How does a small protein grip a helical surface where greasy side chains lie among polar and charged ones? It has to cover the hydrocarbon while finding partners for any polar groups it takes out of water. That is the problem posed by our target, a carrier domain-containing protein from Flavobacteriaceae.

The target sequence: MIDISQELVEEKIAEVIKEIADTLEIEVSIDSASCPGLLPGITSQVLVTVLGRLEKKLDVIIPDDCYVFYDKKEQKQLDIKMSAEKLIKHAKYEK

Our starting design, a 64-residue minibinder: MSEPDRRIHRLLRRAHRAVRAGDRAEFERLMKEVIAIAEEHPDDPDISLEIVLGLYVYLAPQLN

This is the structural model for those sequences.
């Protein structure tokens, strides 16, 4: 478990999604209840790229089998709060 | 999600780590493979060639 605040991770998730969406000319409206996997125009390829960008911004490694935007057990898309919780739980500091 | 989409996900994760390492040759090789897979599966609703090309444009400048 990494020592990064929940609020900071939530902020960075929204920031990175907006950054990539702007480059791709995709209109997005994001708040804390948004589920990244349900955003119109945002594909899974975009969200995998979001994970990679987060690794750099937070200086962490997210395991290759960890997809923070979806819960396989509950079969549901996660909102930004739950995505940040999953990231904090599974990410590691090693490069 | 489809098997081609899973391959794209793995390649994208590796491509981003190549960007982080400053390895342009590895990045270009991986992204060419991602693009080829997207071109081979135009009917897959989970895969967008347009998005993949846009992601290449987003990532390539980060190497410099």
């Amino acid at each position: 478990m990494i020592d990064i605040s929940q609020e900071l991770v939530e902020e960075k998730i929204a920031e990175v999604i907006k950054e990539i969406a702007d480059t791709l000319e995709i209109e997005v409206s994001i708040d804390s209840a948004s589920c990244p996997g349900l955003l119109p125009g945002i594909t899974s390829q975009v969200l995998v790229t979001v994970l990679g960008r987060l690794e750099k911004k937070l200086d962490v490694i997210i395991p290759d089998d960890c997809y923070v935007f979806y819960d396989k057990k509950e079969q549901k898309q996660l909102d930004i709060k739950m995505s940040a919780e999953k990231l904090i739980k599974h990410a590691k500091y090693e490069k | 999600m489809s098997e081609p989409d899973r391959r794209i996900h793995r390649l994208l994760r590796r491509a981003h780590r190549a960007v982080r390492a400053g390895d342009r040759a590895e990045f270009e090789r991986l992204m060419k493979e991602v693009i080829a897979i997207a071109e081979e599966h135009p009917d897959d609703p989970d895969i967008s060639l347009e998005i993949v090309l846009g992601l290449y444009v987003y990532l390539a400048p980060q190497l410099n």

Every structure and every effect on binding here is computed rather than measured. The binder meets the target mainly through its first and third helices, and each step makes substitutions in the best design so far.

## Step 1: Position 51

We begin with asparagine in place of Ile51, in the binder's third helix, and predicted affinity is lower. Isoleucine only grazes the target, whereas asparagine rests against the target's Leu24 and Val46 and hydrogen-bonds to its Thr43. Perhaps that bond cannot repay the cost of stripping water from an amide in greasy surroundings. We keep the starting design.

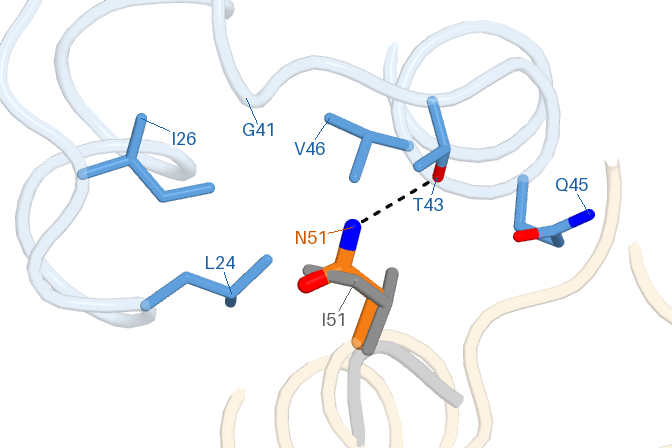
Asparagine (orange) in place of Ile51 (gray), with target residues including Leu24, Thr43 and Val46 in blue. These views use one predicted model apiece and draw its polar contacts as dashes; a bond that most other predictions lack is treated as absent in the text.

## Step 2: Positions 5 and 9

In the first helix, we put alanine in place of Asp5 and asparagine in place of His9. The predicted effect is positive. Alanine gives up hydrogen bonds to the target's Ser44 and Gln45, while asparagine preserves histidine's bond to Ser44 and its contact with target Val48. These contacts don't explain the gain, and neither substitution can take sole credit. Both carry forward.

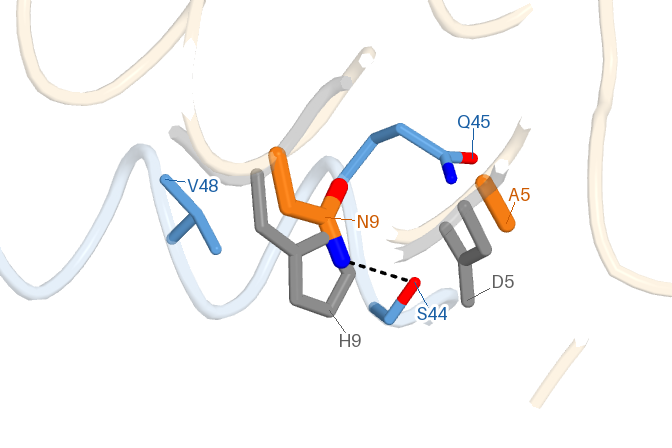
Alanine in place of Asp5 and asparagine in place of His9, beside target Ser44, Gln45 and Val48.

## Step 3: Positions 12 and 16

Further along that helix, tryptophan in place of Leu12 and leucine in place of His16 make predicted affinity much lower. Tryptophan still touches the target's Gln45 and adds its Val48 and Thr49. But position 16 loses its hydrogen bond to Thr49 and its contact with target Gly52, and the backbone of binder Asp46 lets go of Gln45. The bulky indole may shift how the binder sits. We discard the pair.

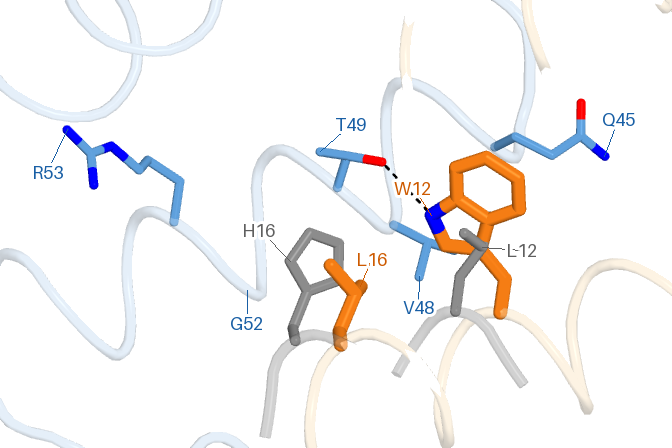
Tryptophan in place of Leu12 and leucine in place of His16, near target Gln45, Val48, Thr49 and Gly52.

## Step 4: Positions 5 and 20

With serine in place of Ala5 and tyrosine in place of Arg20, at opposite ends of the first helix, predicted affinity is about the same. Serine adds a hydrogen bond to the target's Gln45. Tyrosine leans on the target's Lys56, giving up arginine's bonds to the target backbone and salt bridges to its Asp59 and Glu94. Gains and losses may cancel, and we keep neither substitution.

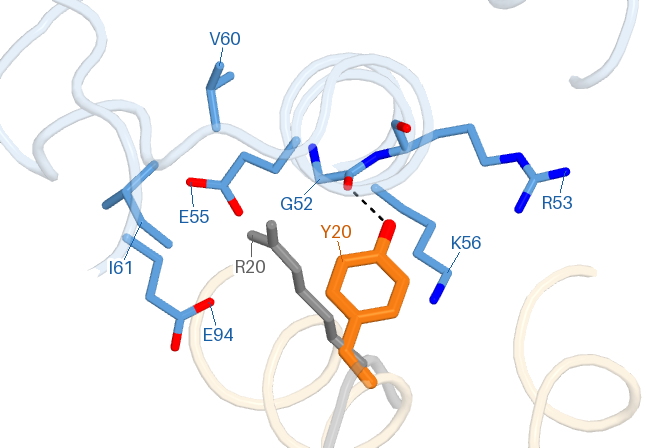
Tyrosine in place of Arg20, near target Glu55, Lys56, Val60 and Glu94.

## Step 5: Positions 12, 55 and 58

Now take alanine in place of Leu12, phenylalanine in place of Leu55 and glutamine in place of Tyr58. The predicted effect is strongly negative. From the third helix, tyrosine lies across the target's Ile20, Thr23 and Thr49 and hydrogen-bonds to its Glu19 and Arg53; glutamine hardly engages that patch. Alanine loses target Gln45, while phenylalanine keeps leucine's partners. The missing tyrosine is our likeliest suspect, though it isn't tested alone. All three are dropped.

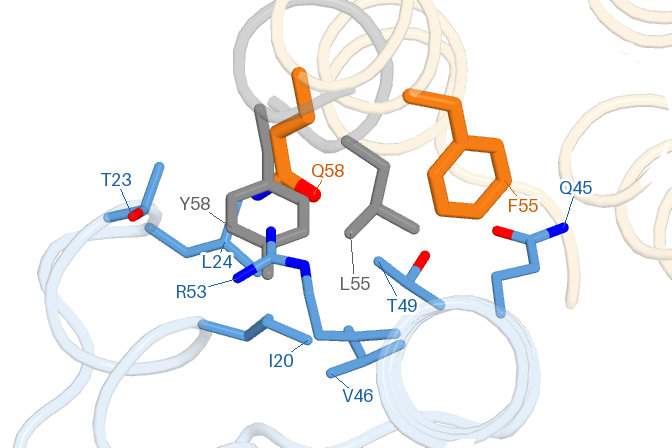
Phenylalanine in place of Leu55 and glutamine in place of Tyr58, facing target Ile20, Thr23, Gln45, Thr49 and Arg53.

## Step 6: Positions 54, 55 and 58

The third helix receives isoleucine in place of Gly54, histidine in place of Leu55 and alanine in place of Tyr58. Predicted affinity is far lower. Isoleucine reaches the target's Leu24, and histidine hydrogen-bonds to its Thr49 while losing its Gln45. Alanine holds none of tyrosine's contacts, which again suggests that the ring matters. We keep none of these.

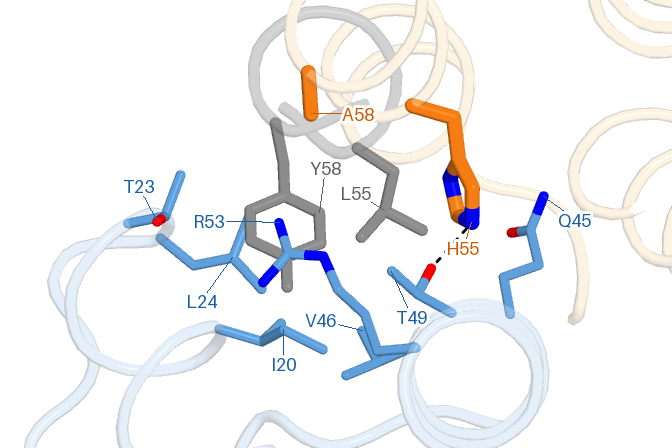
Histidine in place of Leu55 and alanine in place of Tyr58, opposite target Ile20, Thr23, Thr49 and Arg53.

## Step 7: Position 32

What about alanine in place of Lys32, in the second helix? The predicted effect is neutral. That makes sense, since neither side chain has a lasting contact with the target. Lysine stays.

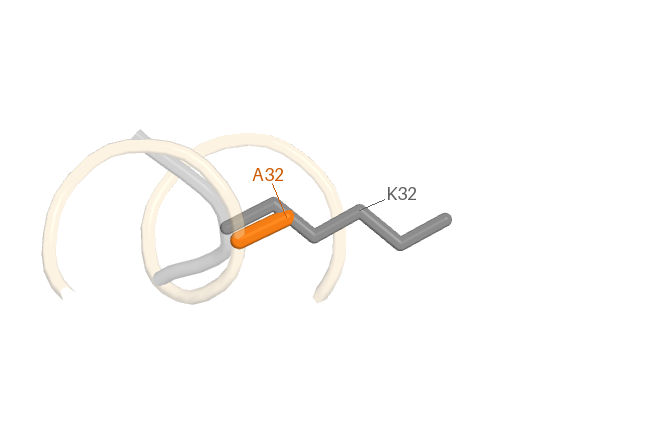
Alanine in place of Lys32, with no target residue near enough to draw.

## Step 8: Positions 20, 34 and 62

Next come tyrosine in place of Arg20, alanine in place of Val34 and phenylalanine in place of Gln62, and predicted affinity is higher. Tyrosine again trades salt bridges for contact with the target's Lys56. Phenylalanine, late in the third helix, stays against target Arg53 without glutamine's hydrogen bond. Position 34, in the second helix, is outside the interface.

Lysine and arginine carry their charges on hydrocarbon stems, so rings may suit them. We can't divide the credit here, and all three substitutions join the best design so far.

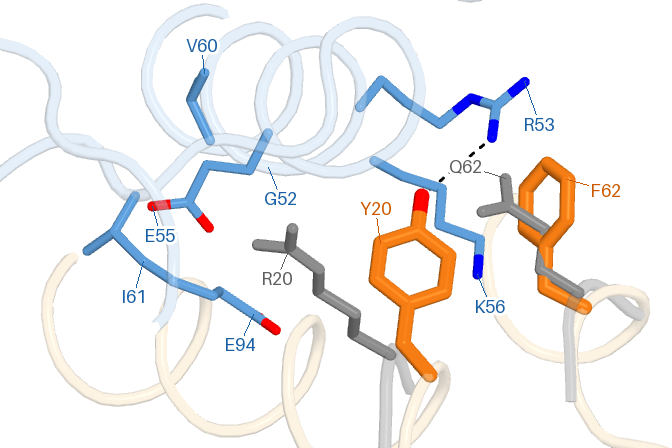
Tyrosine in place of Arg20 and phenylalanine in place of Gln62, with target Gly52, Arg53 and Lys56.

## Step 9: Position 55

Threonine in place of Leu55 has a large negative predicted effect. Leucine sits against the target's Gln45 and Thr49, while the shorter, more polar threonine scarcely reaches the surface. Binder Tyr58, a helical turn away, also loses its packing against target Glu19 and its hydrogen bond to target Arg53. Leucine probably both fills space and steadies its neighbour, and it stays.

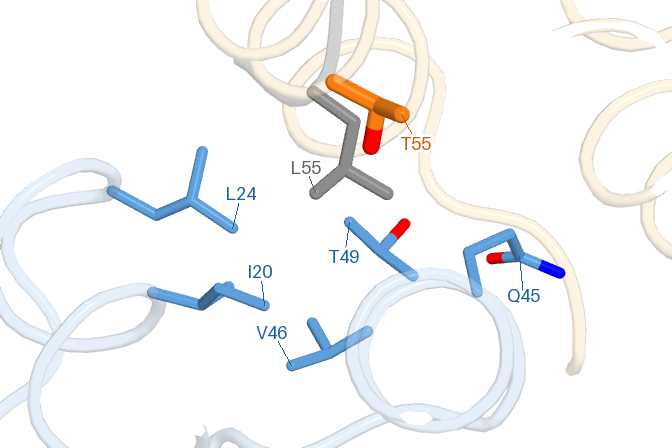
Threonine in place of Leu55, near target Leu24, Gln45 and Thr49.

## Step 10: Position 48

In the loop before the third helix, aspartate in place of Ser48 gives higher predicted affinity. Serine just brushes the target's Gln45, and aspartate just brushes its Thr43 and Gln45, so the contacts offer little explanation. Aspartate often stabilizes the start of a helix, which is one possibility. It carries forward.

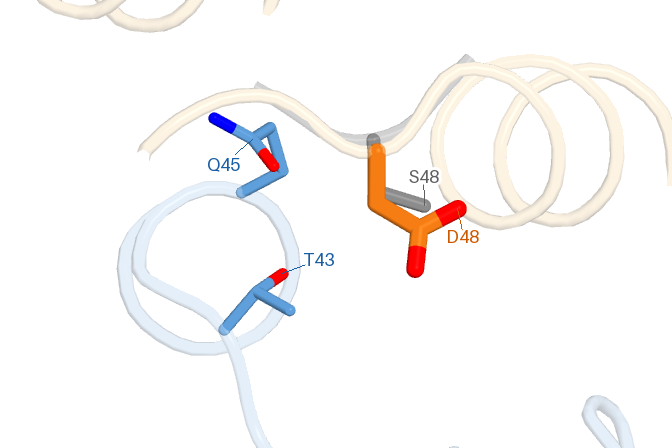
Aspartate in place of Ser48, beside target Thr43 and Gln45.

## Step 11: Position 53

With arginine in place of Leu53, the predicted effect is negative. Neither residue steadily touches the target, although binder Asn9 loses its packing against target Ser44. The cause may be indirect, perhaps a change in how the third helix fits into the binder's fold. We retain leucine.

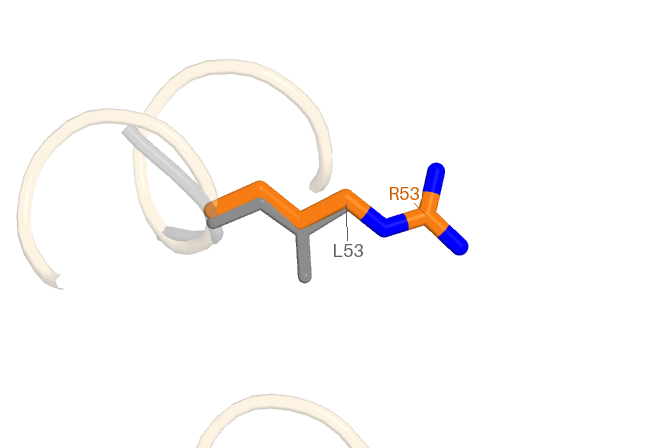
Arginine in place of Leu53, too far from the target for its residues to appear.

## Step 12: Position 50

Proline in place of Glu50 leaves predicted affinity essentially unchanged. Neither engages the target, though the backbone of binder Asp48 gains a hydrogen bond to target Gln45. Proline is probably tolerated because it falls at the beginning of the third helix, where its missing backbone hydrogen costs little. Glutamate remains.

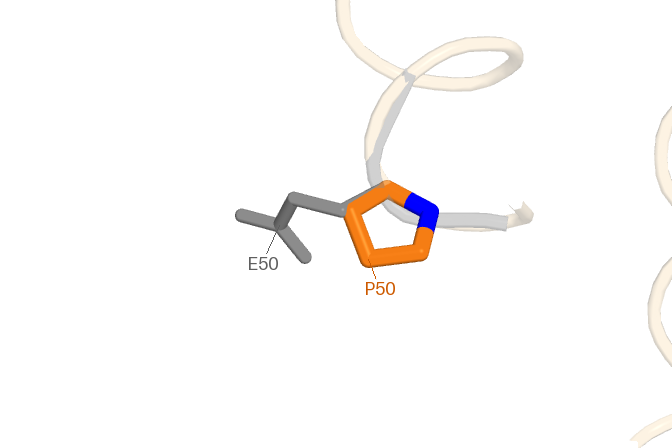
Proline in place of Glu50, with no target residue in range.

## Step 13: Positions 20 and 51

We now combine arginine in place of Tyr20 with glycine in place of Ile51, and predicted affinity is much lower. Arginine recovers its salt bridges to the target's Asp59 and Glu94, but loses tyrosine's hydrogen bond to the backbone of target Gly52. Isoleucine by now rests on target Leu24, a contact that glycine nearly erases. Either loss could matter, and we set the pair aside.

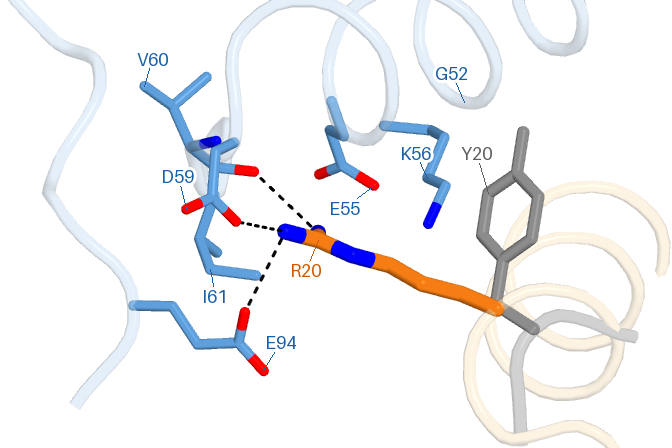
Arginine in place of Tyr20, among target Gly52, Lys56, Asp59 and Glu94.

## Step 14: Position 51

On its own, glycine in place of Ile51 has a negative predicted effect. The contact with target Leu24 disappears, and flexible glycine may also loosen the helix. The drop is smaller than in the previous step, which suggests that arginine at position 20 carries its own cost despite its salt bridges. Isoleucine stays.

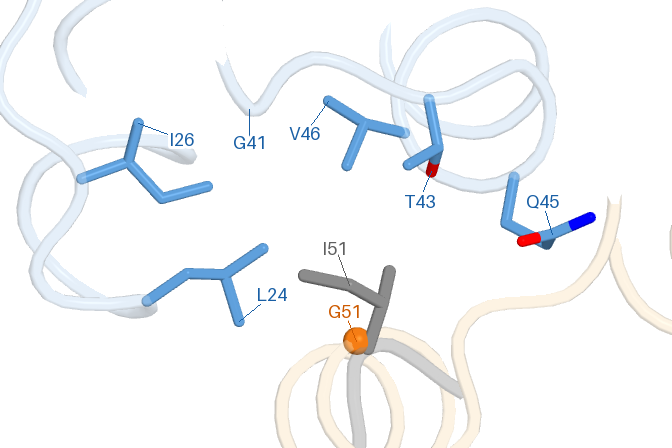
Glycine in place of Ile51, near target Leu24, Ile26, Thr43 and Val46.

## Step 15: Positions 16 and 51

Pair alanine in place of His16 with glycine in place of Ile51, and predicted affinity is lower. Histidine spans the target's Thr49, Gly52 and Arg53; alanine keeps only Gly52, and glycine again mostly loses target Leu24. The outcome resembles that of glycine alone, possibly because binder Leu59 picks up Thr49 and Arg53. Neither substitution is kept.

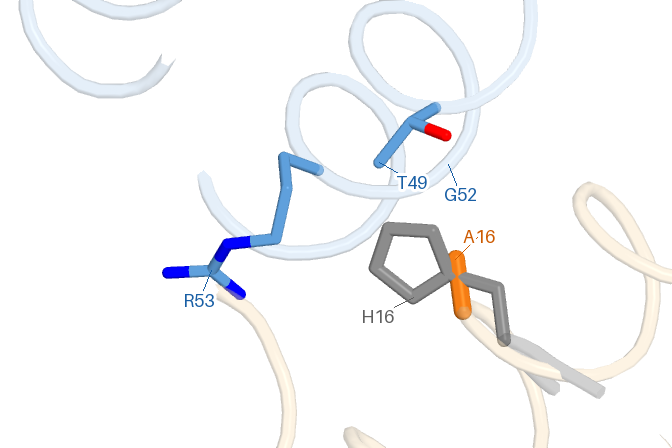
Alanine in place of His16, facing target Thr49, Gly52 and Arg53.

## Step 16: Positions 20, 51 and 53

Here we have arginine in place of Tyr20, glycine in place of Ile51 and arginine in place of Leu53. The predicted effect is strongly negative. Position 20 regains its salt bridges but leaves the target's Gly52 and Lys56, glycine loses target Leu24, and position 53 remains out of contact. This fits the earlier results for these substitutions, and the best design so far stands.

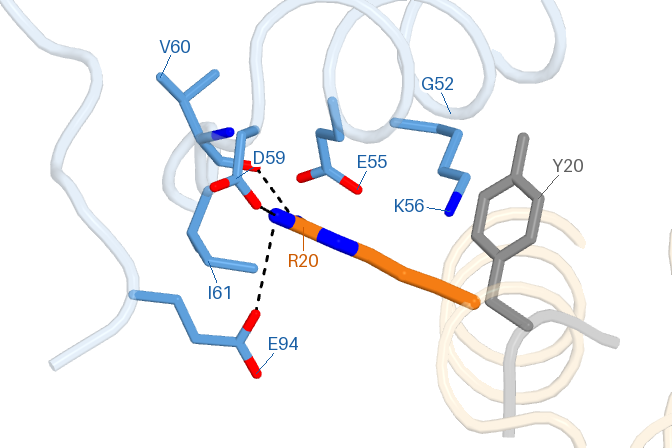
Arginine in place of Tyr20, with target Gly52, Lys56, Asp59, Val60 and Glu94.

## Step 17: Positions 20, 40 and 51

With arginine in place of Tyr20, alanine in place of Glu40 and glycine in place of Ile51, predicted affinity is far lower. Salt bridges again replace tyrosine's contacts with the target's Gly52 and Lys56, and the hold on its Leu24 fades. Position 40, in the second helix, has no lasting target contact either way, so the other two substitutions probably account for the drop. We keep none.

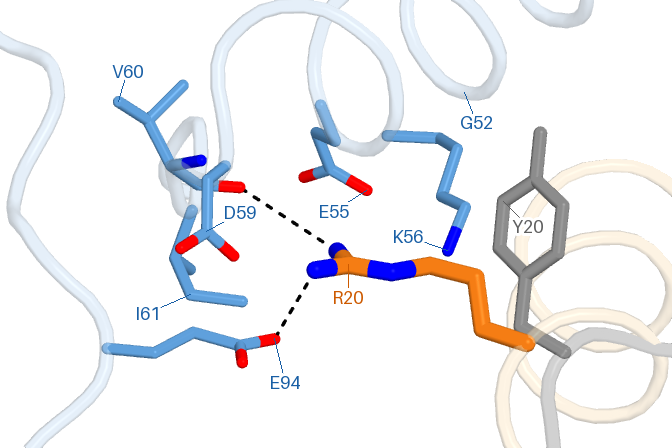
Arginine in place of Tyr20, alongside target Glu55, Lys56, Asp59 and Glu94.

## What this target wants

The overall best is the design from step 10, with much higher predicted affinity than the start and a confidently modelled interface. Its new residues are Ala5, Asn9, Tyr20, Ala34, Asp48 and Phe62.

Its sequence: MSEPARRINRLLRRAHRAVYAGDRAEFERLMKEAIAIAEEHPDDPDIDLEIVLGLYVYLAPFLN

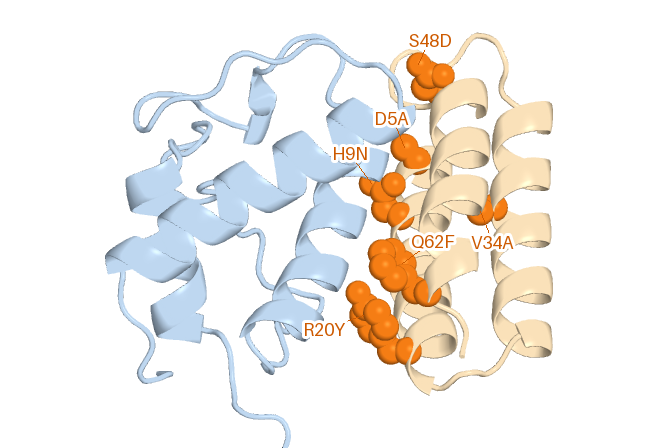
The whole final complex, with the target pale blue, the binder pale orange and side chains that differ from the start as orange spheres.

On the binder's third helix, the predictions favor hydrophobic and aromatic side chains: isoleucine at 51 against the target's Leu24, leucine at 55 against its Gln45 and Thr49, and tyrosine at 58, which both packs and hydrogen-bonds between its Glu19 and Arg53. They also favor rings at 20 and 62 against the target's Lys56 and Arg53. The evidence for 58 and 62 comes only from combined substitutions.

On the first helix, the favored design sets Asn9 against the target's Ser44 and Gln45, Leu12 against its Gln45 and Val48, and His16 over its Gly52. Binder Arg13 and Arg17 form salt bridges to target Glu55 and Asp64, though no step tests them. In the binder's loop, aspartate is preferred to serine at 48.

The predictions argue against asparagine or glycine at 51, threonine at 55, arginine at 53, tryptophan at 12 paired with leucine at 16, and combinations that remove the ring at 58. On this surface, they favor keeping well-fitted hydrophobic and aromatic side chains, even where a replacement offers an extra hydrogen bond or salt bridge.